Single and paired swaps in a nanobody against RraB

The target was RraB, an inhibitor of ribonuclease E, from the Rhizobium/Agrobacterium group. Its site spanned strands carrying D31, S33, V35, R57, I61, D70 and D103 through F108, flanked by helical residues H10, V13 and M17 and loop residues E9, T63 and L64.

Target sequence: MDDTFPDDEHGDVLRQMKEQGDDLSAPRDVDFSVVFPDEASAQSFIEIMKTHFDKIRYSKIETLEQPTWDVTATRFMIPSYREITQMEQLLGNAAAEFGGENDGWGCFSVIK

Starting nanobody sequence: EVQLVESGGGLVQAGGSLRLSCVASGISFRLKYMAWYRQPPGNERDWVATIGYGSTNYADSVKGRFTVSRDNAKNTLYLQMNSLEPEDTATYYCWDNRRDIWGQGTLVTVSS

Computed backbone of the complex, before any changes:
Amino acid sequence: MDDTFPDDEHGDVLRQMKEQGDDLSAPRDVDFSVVFPDEASAQSFIEIMKTHFDKIRYSKIETLEQPTWDVTATRFMIPSYREITQMEQLLGNAAAEFGGENDGWGCFSVIK
Amino acid sequence: EVQLVESGGGLVQAGGSLRLSCVASGISFRLKYMAWYRQPPGNERDWVATIGYGSTNYADSVKGRFTVSRDNAKNTLYLQMNSLEPEDTATYYCWDNRRDIWGQGTLVTVSS
Repeated sequence: MDDTFPDDEHGDVLRQMKEQGDDLSAPRDVDFSVVFPDEASAQSFIEIMKTHFDKIRYSKIETLEQPTWDVTATRFMIPSYREITQMEQLLGNAAAEFGGENDGWGCFSVIK
Repeated sequence: EVQLVESGGGLVQAGGSLRLSCVASGISFRLKYMAWYRQPPGNERDWVATIGYGSTNYADSVKGRFTVSRDNAKNTLYLQMNSLEPEDTATYYCWDNRRDIWGQGTLVTVSS
């Protein structure tokens, strides 16, 4: 086990990326997802968060029992543990004000 | 390249079972929202099942017979299909909402 990453879900993802040959020092577009119970809440969240990200988009997920709006915010960044966890905290705190919650993060692989 | 690769399809007798897999490659992230769709021969693509972090939802036609699940450590989405009927014959696709990505599909044929 690579112990340069904490033993939690974010650390596990980063460890797996490194084990698969990802160059974690390379910046890339990192997508963060947040979900909301209504469109107005998603739009309000986007308005206050848009200066933190390179782009933000949203779509309605109609295949859940309750309508859900998925907001995806993209930032060009190095996916370090510190940066990922800080961004998730920022998004989660902002989202909670509008009844939203984090829905994960992801990025493309960058192989050296 | 980002890819979703379905597998596990085949020919099965009515009443039988199959387990489909969808492996994500070229993406390293915690998958939170994904879905299965199917396209019967000569018909439109229909929604089958959706999995989020704490919830699942199913089309009425498969409820009680199909189970969607995932293994985040393997970056893999599963569809367990039981009590298969000839009407379940279709090409099955997995879908990632975050990137609007589709797999190539895996054919399931259910014979009477």

All structures and effects on binding described here were computed, not measured. Residues are numbered sequentially along each chain, not by an antibody scheme. Swaps are always in the nanobody, and target residues are marked as such. Each mutant was compared with the parent, the best design up to that point.

1. The first mutant carried Y33→K in CDR1. The starting nanobody could not be placed reliably on the target, so Y33 had no known partners. The swap was expected to reduce affinity and was dropped. The mutant's position was just as uncertain, leaving no contacts to explain the result.

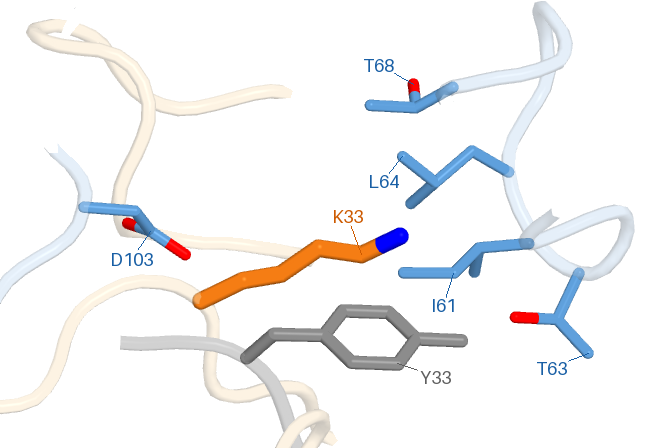
Y33→K near target I61, L64 and D103, with the old side chain in gray, the new one in orange and target residues in blue. Only one of the repeated predictions is pictured each time, with dashes for its possible hydrogen bonds; only those that persist from model to model count as bonds in the text.

2. N97→Y changed a CDR3 residue whose contacts were likewise unknown. The mutant performed about as well as the parent in silico and was not kept. The tyrosine lay against target I61 and hydrogen-bonded to target D70, but these contacts brought no clear benefit.

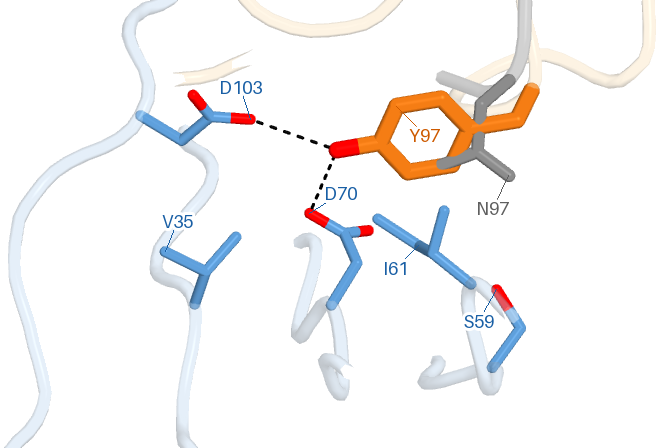
N97→Y with target I61 and D70.

3. R30→F replaced a charged CDR1 residue, also without defined partners, with an aromatic one. The modelled interface improved, and the mutant became the parent. F30 rested against target E9, H10, G104 and W105, and its backbone hydrogen-bonded to that of target W105. The ring probably filled a space between the target's helix and strand, helping CDR1 settle along the strand's edge.

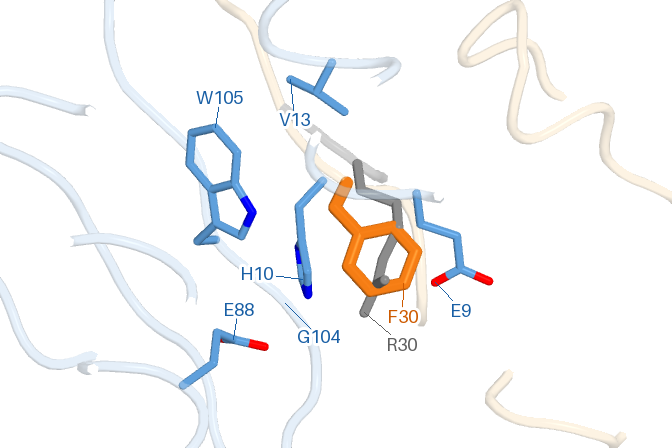
R30→F among target E9, H10, G104 and W105.

4. S28→I/F30→R altered two CDR1 positions. S28 had touched target M17 and paired with the backbone of target C107, while F30 had lain between helix and strand. Predicted affinity was essentially unchanged, and the parent stayed. I28 kept the serine's contacts; R30 formed a salt bridge with target E9 but lost target H10 and W105. A gain at 28 may have offset a loss at 30, though neither swap was tested alone on this parent.

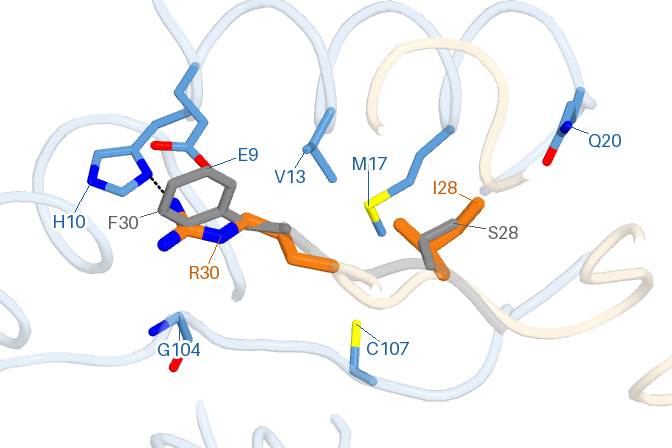
S28→I/F30→R with target E9, V13, M17 and C107.

5. K32→G removed a CDR1 side chain that had touched target N102 and D103 and hydrogen-bonded to the backbone of the former. The swap was expected to enhance affinity and was carried forward. G32 paired its backbone with that of target D103, and nanobody F30, N57 and N97 gained contacts with target V13, L64 and I61, respectively. Glycine is small and adopts backbone angles that other residues resist, which probably let the loop approach the strand more closely.

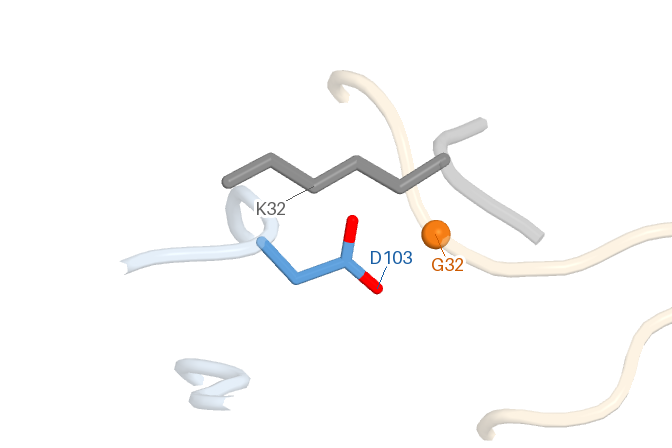
K32→G beside target D103, with the old binder laid onto the new pose.

6. Y33→M/N57→I combined swaps in CDR1 and CDR2. Y33 had contacted target V35, I61, L64 and D103; N57 had touched target T63 and L64 and hydrogen-bonded to the T63 backbone. The modelled interface deteriorated sharply, and both swaps were discarded. M33 reached only target I61 and L64, and I57 only target E65. Nanobody T50 also lost its hydrogen bond to target T63. A looser hold on that loop was a plausible cause, but the blame could not be divided between the swaps.

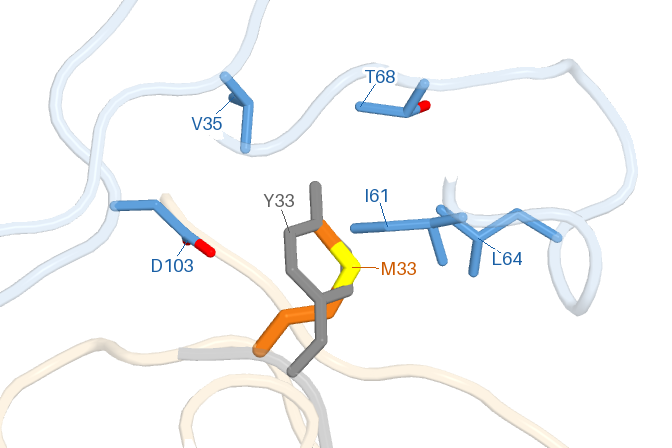
Y33→M with target V35, I61, L64 and D103.

7. Y33→N alone put a small amide in place of the ring that spanned target V35, I61, L64 and D103. The mutant underperformed in silico and was set aside. N33 retained only target I61, while nanobody F30 and N97 lost target V13 and I61, respectively. The polar amide may have been a poor match for its largely nonpolar neighbours.

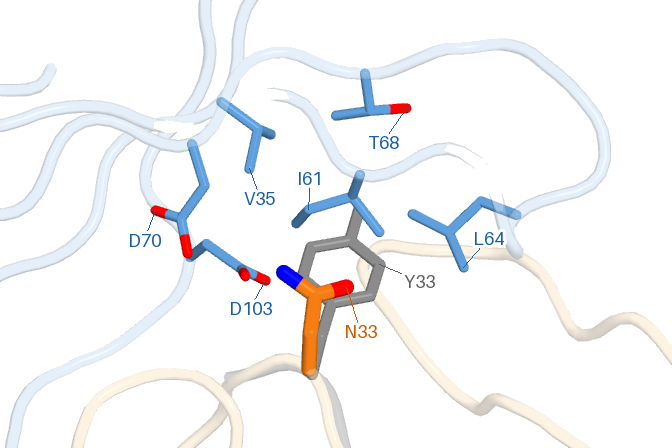
Y33→N near target V35, I61, L64 and D103.

8. F30→T/Y33→W changed both the ring beside target H10 and W105 and the ring beside target V35 and I61. The pair was predicted to reduce affinity, so the parent was retained. T30 added hydrogen bonds to target W105 but lost target H10 and G104; W33 hydrogen-bonded to target D103 but lost target V35. The extra bonds apparently failed to make up for altered packing, and either swap could have been responsible.

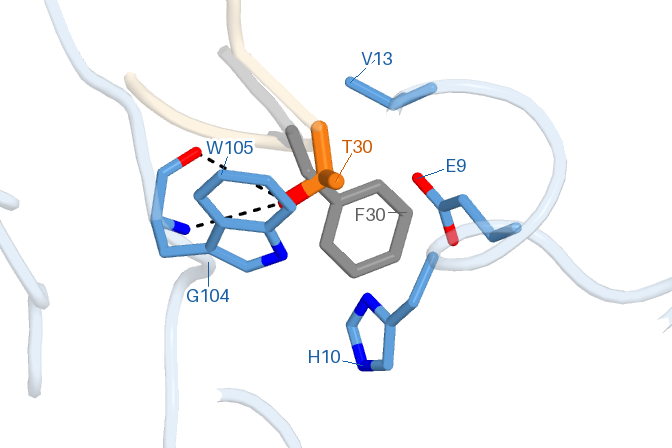
F30→T with target E9, H10, V13 and W105.

9. S55→M lengthened a CDR2 residue that had only grazed target L64. The modelled interface deteriorated, and the swap was rejected. Methionine did settle against target L64, but nanobody N97 lost contact with target I61. These small changes offered no clear explanation.

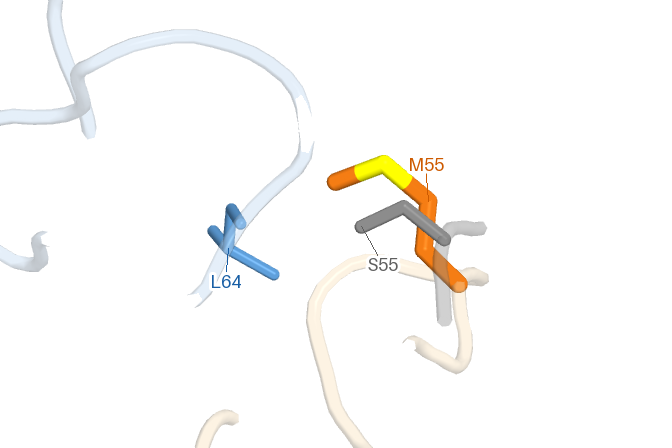
S55→M next to target L64.

10. F30→W enlarged the ring lying against target E9, H10, V13, G104 and W105. This mutant underperformed the parent in silico and was dropped. W30 merely brushed target W105, and the hydrogen bonds from nanobody G32 to the target D103 backbone and from nanobody R98 to the target D103 and W105 backbones disappeared. The indole was probably too large for the space and disturbed neighbouring loops.

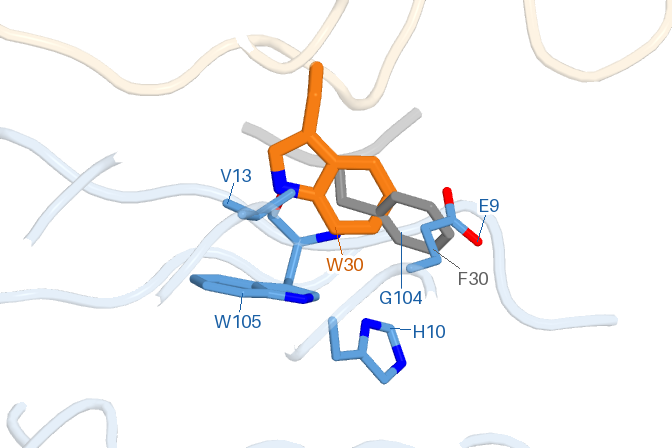
F30→W near target E9, H10, G104 and W105.

11. G32→V/Y33→D replaced the glycine paired with the target D103 backbone and the tyrosine touching target V35, I61, L64 and D103. The pair was expected to reduce affinity greatly and was not kept. V32 touched target W105 but lost the backbone pairing, and D33 sat near the like charges of target D70 and D103. Nanobody N97 and R98 lost hydrogen bonds too. Both a hindered backbone and charge repulsion may have contributed.

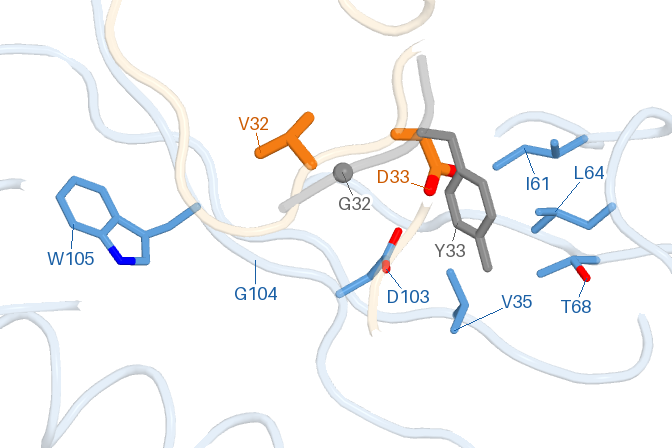
G32→V/Y33→D with target D70, or rather the drawn residues I61, L64, D103 and W105.

12. F30→G removed the side chain nestled among target E9, H10, V13, G104 and W105. The modelled interface deteriorated, and F30 stayed. Glycine preserved the backbone bond to target W105 but none of the packing, and nanobody G32 and R98 lost their bonds to the target D103 backbone. A side chain here seemed to help hold the surrounding hydrogen bonds in place.

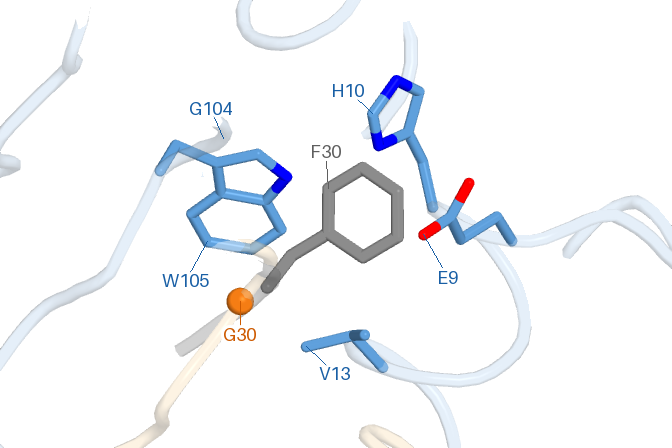
F30→G with target E9, H10, V13 and W105.

13. S28→V changed the CDR1 serine that touched target M17 and paired with the target C107 backbone. The mutant outperformed the parent in silico and replaced it. V28 had the same partners, so no new contact accounted for the gain. Valine's nonpolar, β-branched side chain probably suited both the methionine and an extended backbone, as isoleucine may have done in mutant 4.

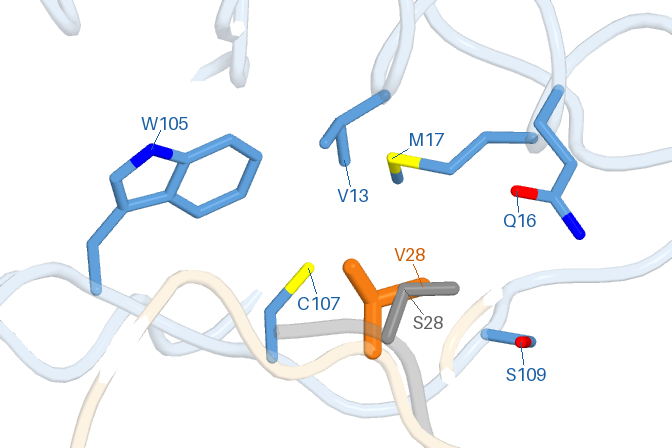
S28→V with target M17 and C107.

14. F30→R/N57→T exchanged the ring between the target's helix and strand and the asparagine bonded to the target T63 backbone. Predicted affinity fell steeply, and neither swap was retained. R30 formed a salt bridge with target E9 but lost target H10 and G104, while T57 kept only target L64. As in mutant 6, a large drop accompanied the loss of N57's hydrogen bond, although a second swap again clouded the cause.

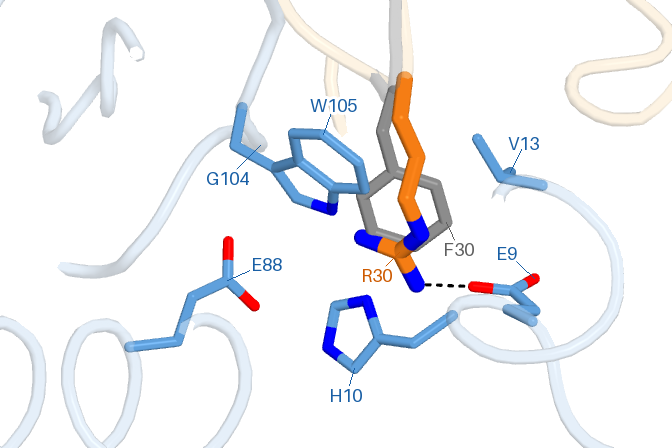
F30→R with target E9, H10, V13 and W105.

15. Y53→P/R99→Y altered CDR2 and CDR3. Y53 had touched target E101; R99 had contacted target F108 and formed a salt bridge with target D31, but lay close to the positive target R57. The modelled interface improved, and both swaps entered the parent. P53 touched target D103, to which nanobody G32 gained another hydrogen bond. Y99 lay against target D31, G106 and F108, hydrogen-bonding to target D31 and the target G106 and C107 backbones. Tyrosine plausibly kept a polar link while relieving repulsion, but its share could not be separated from proline's.

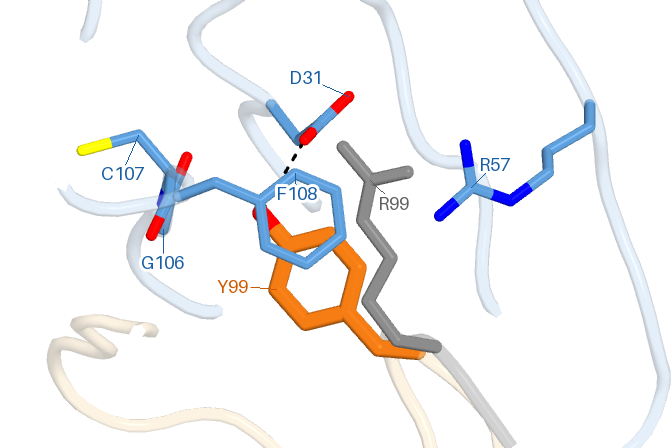
R99→Y with target D31, R57, G106, C107 and F108.

16. G52→R added a long, charged side chain at a CDR2 position with no consistent target contact. The swap was expected to reduce affinity and was discarded. R52 touched target L64 and formed salt bridges with target E101 and D103, yet nanobody G32 lost its newly gained bond to target D103. Arginine may have competed for that aspartate or crowded the loops.

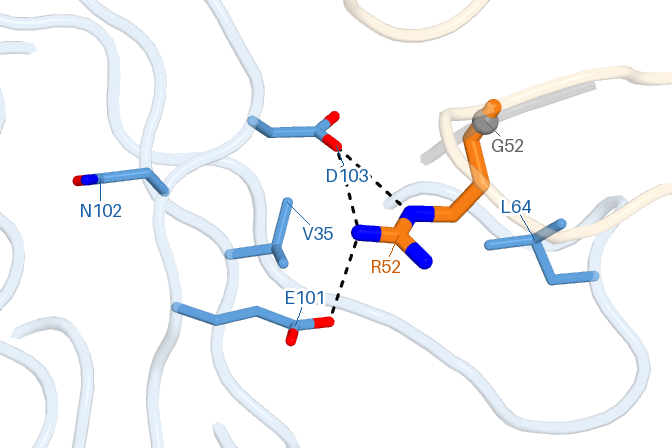
G52→R with target L64, E101 and D103.

17. R98→Y replaced a CDR3 arginine that lay against target W105 and hydrogen-bonded to target S33 and the target D103 and W105 backbones; its own backbone bonded to target R57. The mutant underperformed by a wide margin in silico, and R98 stayed. Y98 touched target D31 and S33 but, of those hydrogen bonds, kept only the one to target R57. Tyrosine probably could not replace the several donors with which arginine gripped the strand.

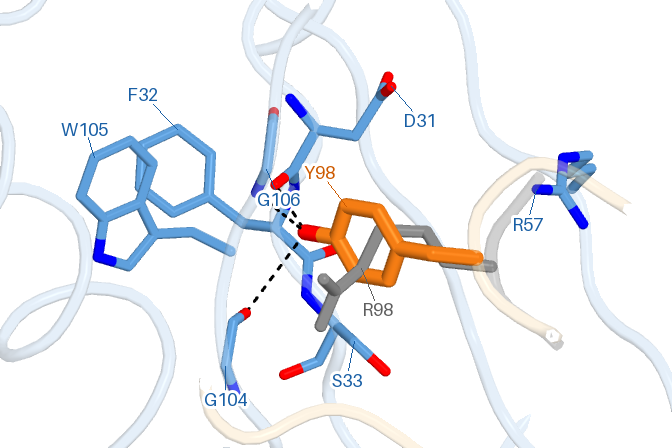
R98→Y with target D31, S33, R57 and W105.

18. F30→L substituted an aliphatic side chain for the ring, which by then touched target E9, H10 and W105. The modelled interface held steady, and the parent was unchanged. L30 kept those contacts and the backbone bond to target W105, and also reached target V13. The position seemed to favor a nonpolar group of moderate size, aromatic or not.

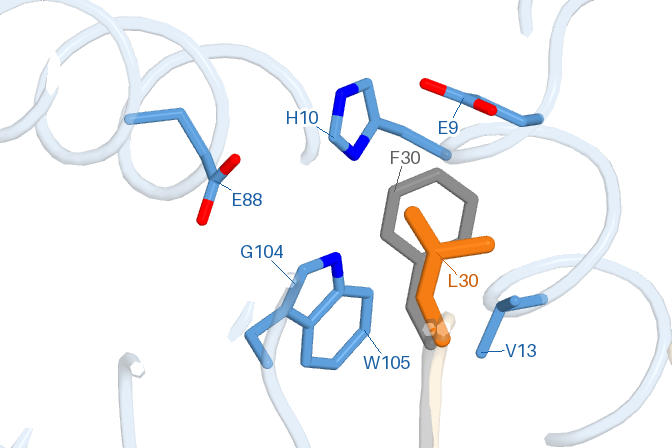
F30→L with target E9, H10, V13 and W105.

19. Y33→T shortened the CDR1 side chain that contacted target V35, I61, L64 and D103. The swap was expected to enhance affinity and was kept. T33 touched only target I61, but nanobody F30, T50 and P53 gained packing with target G104, T63 and V35, respectively. Asparagine had also touched only target I61 yet fared poorly, so small size alone was no explanation. Threonine's methyl group may have fitted better, or the newer parent, with P53, may have changed what this position needed.

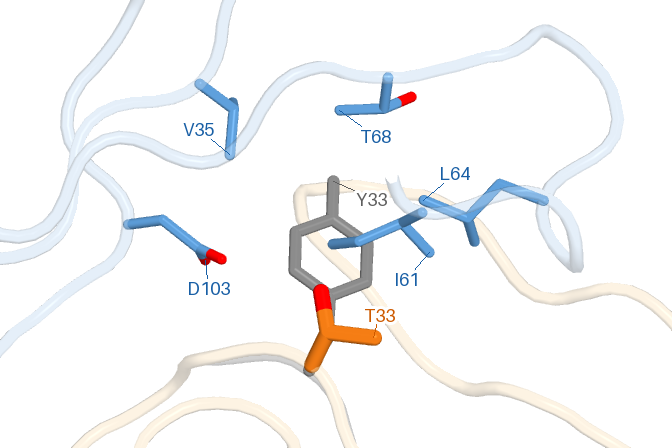
Y33→T with target V35, I61, L64 and D103.

The best design overall was mutant 19, carrying S28→V/R30→F/K32→G/Y33→T/Y53→P/R99→Y. It far outperformed the starting nanobody in silico, and its interface was predicted with confidence.

Final nanobody sequence: EVQLVESGGGLVQAGGSLRLSCVASGIVFFLGTMAWYRQPPGNERDWVATIGPGSTNYADSVKGRFTVSRDNAKNTLYLQMNSLEPEDTATYYCWDNRYDIWGQGTLVTVSS

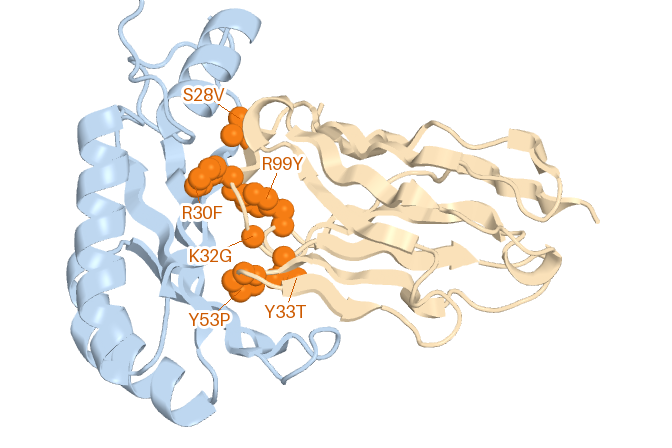
The final complex, with the target in pale blue, the nanobody in pale orange and side chains that differ from the start as orange spheres.

The predictions favored a binder whose CDR1 ran along the target's strand edge, with backbone hydrogen bonds from nanobody G26, V28, F30 and G32 to target S109, C107, W105 and D103, respectively. On the nanobody, they favored valine at 28, phenylalanine or leucine at 30, glycine at 32 and, alongside P53, threonine at 33. In CDR3, R98 supplied hydrogen-bond donors to the target strand, Y99 met target D31 and F108 without a positive charge, and N97 bonded to target D70. In CDR2, T50 and N57 held the target loop at T63.

The predictions argued against tryptophan or glycine at 30, arginine at 52, methionine at 55 and tyrosine at 98, and against lysine or asparagine at 33 in the parents tested. Paired swaps suggested, less firmly, avoiding an acid at 33 and leaving N57 intact. New salt bridges did not ensure a predicted gain; the favored side chains were generally those that fitted while preserving the hydrogen bonds to the target's backbone.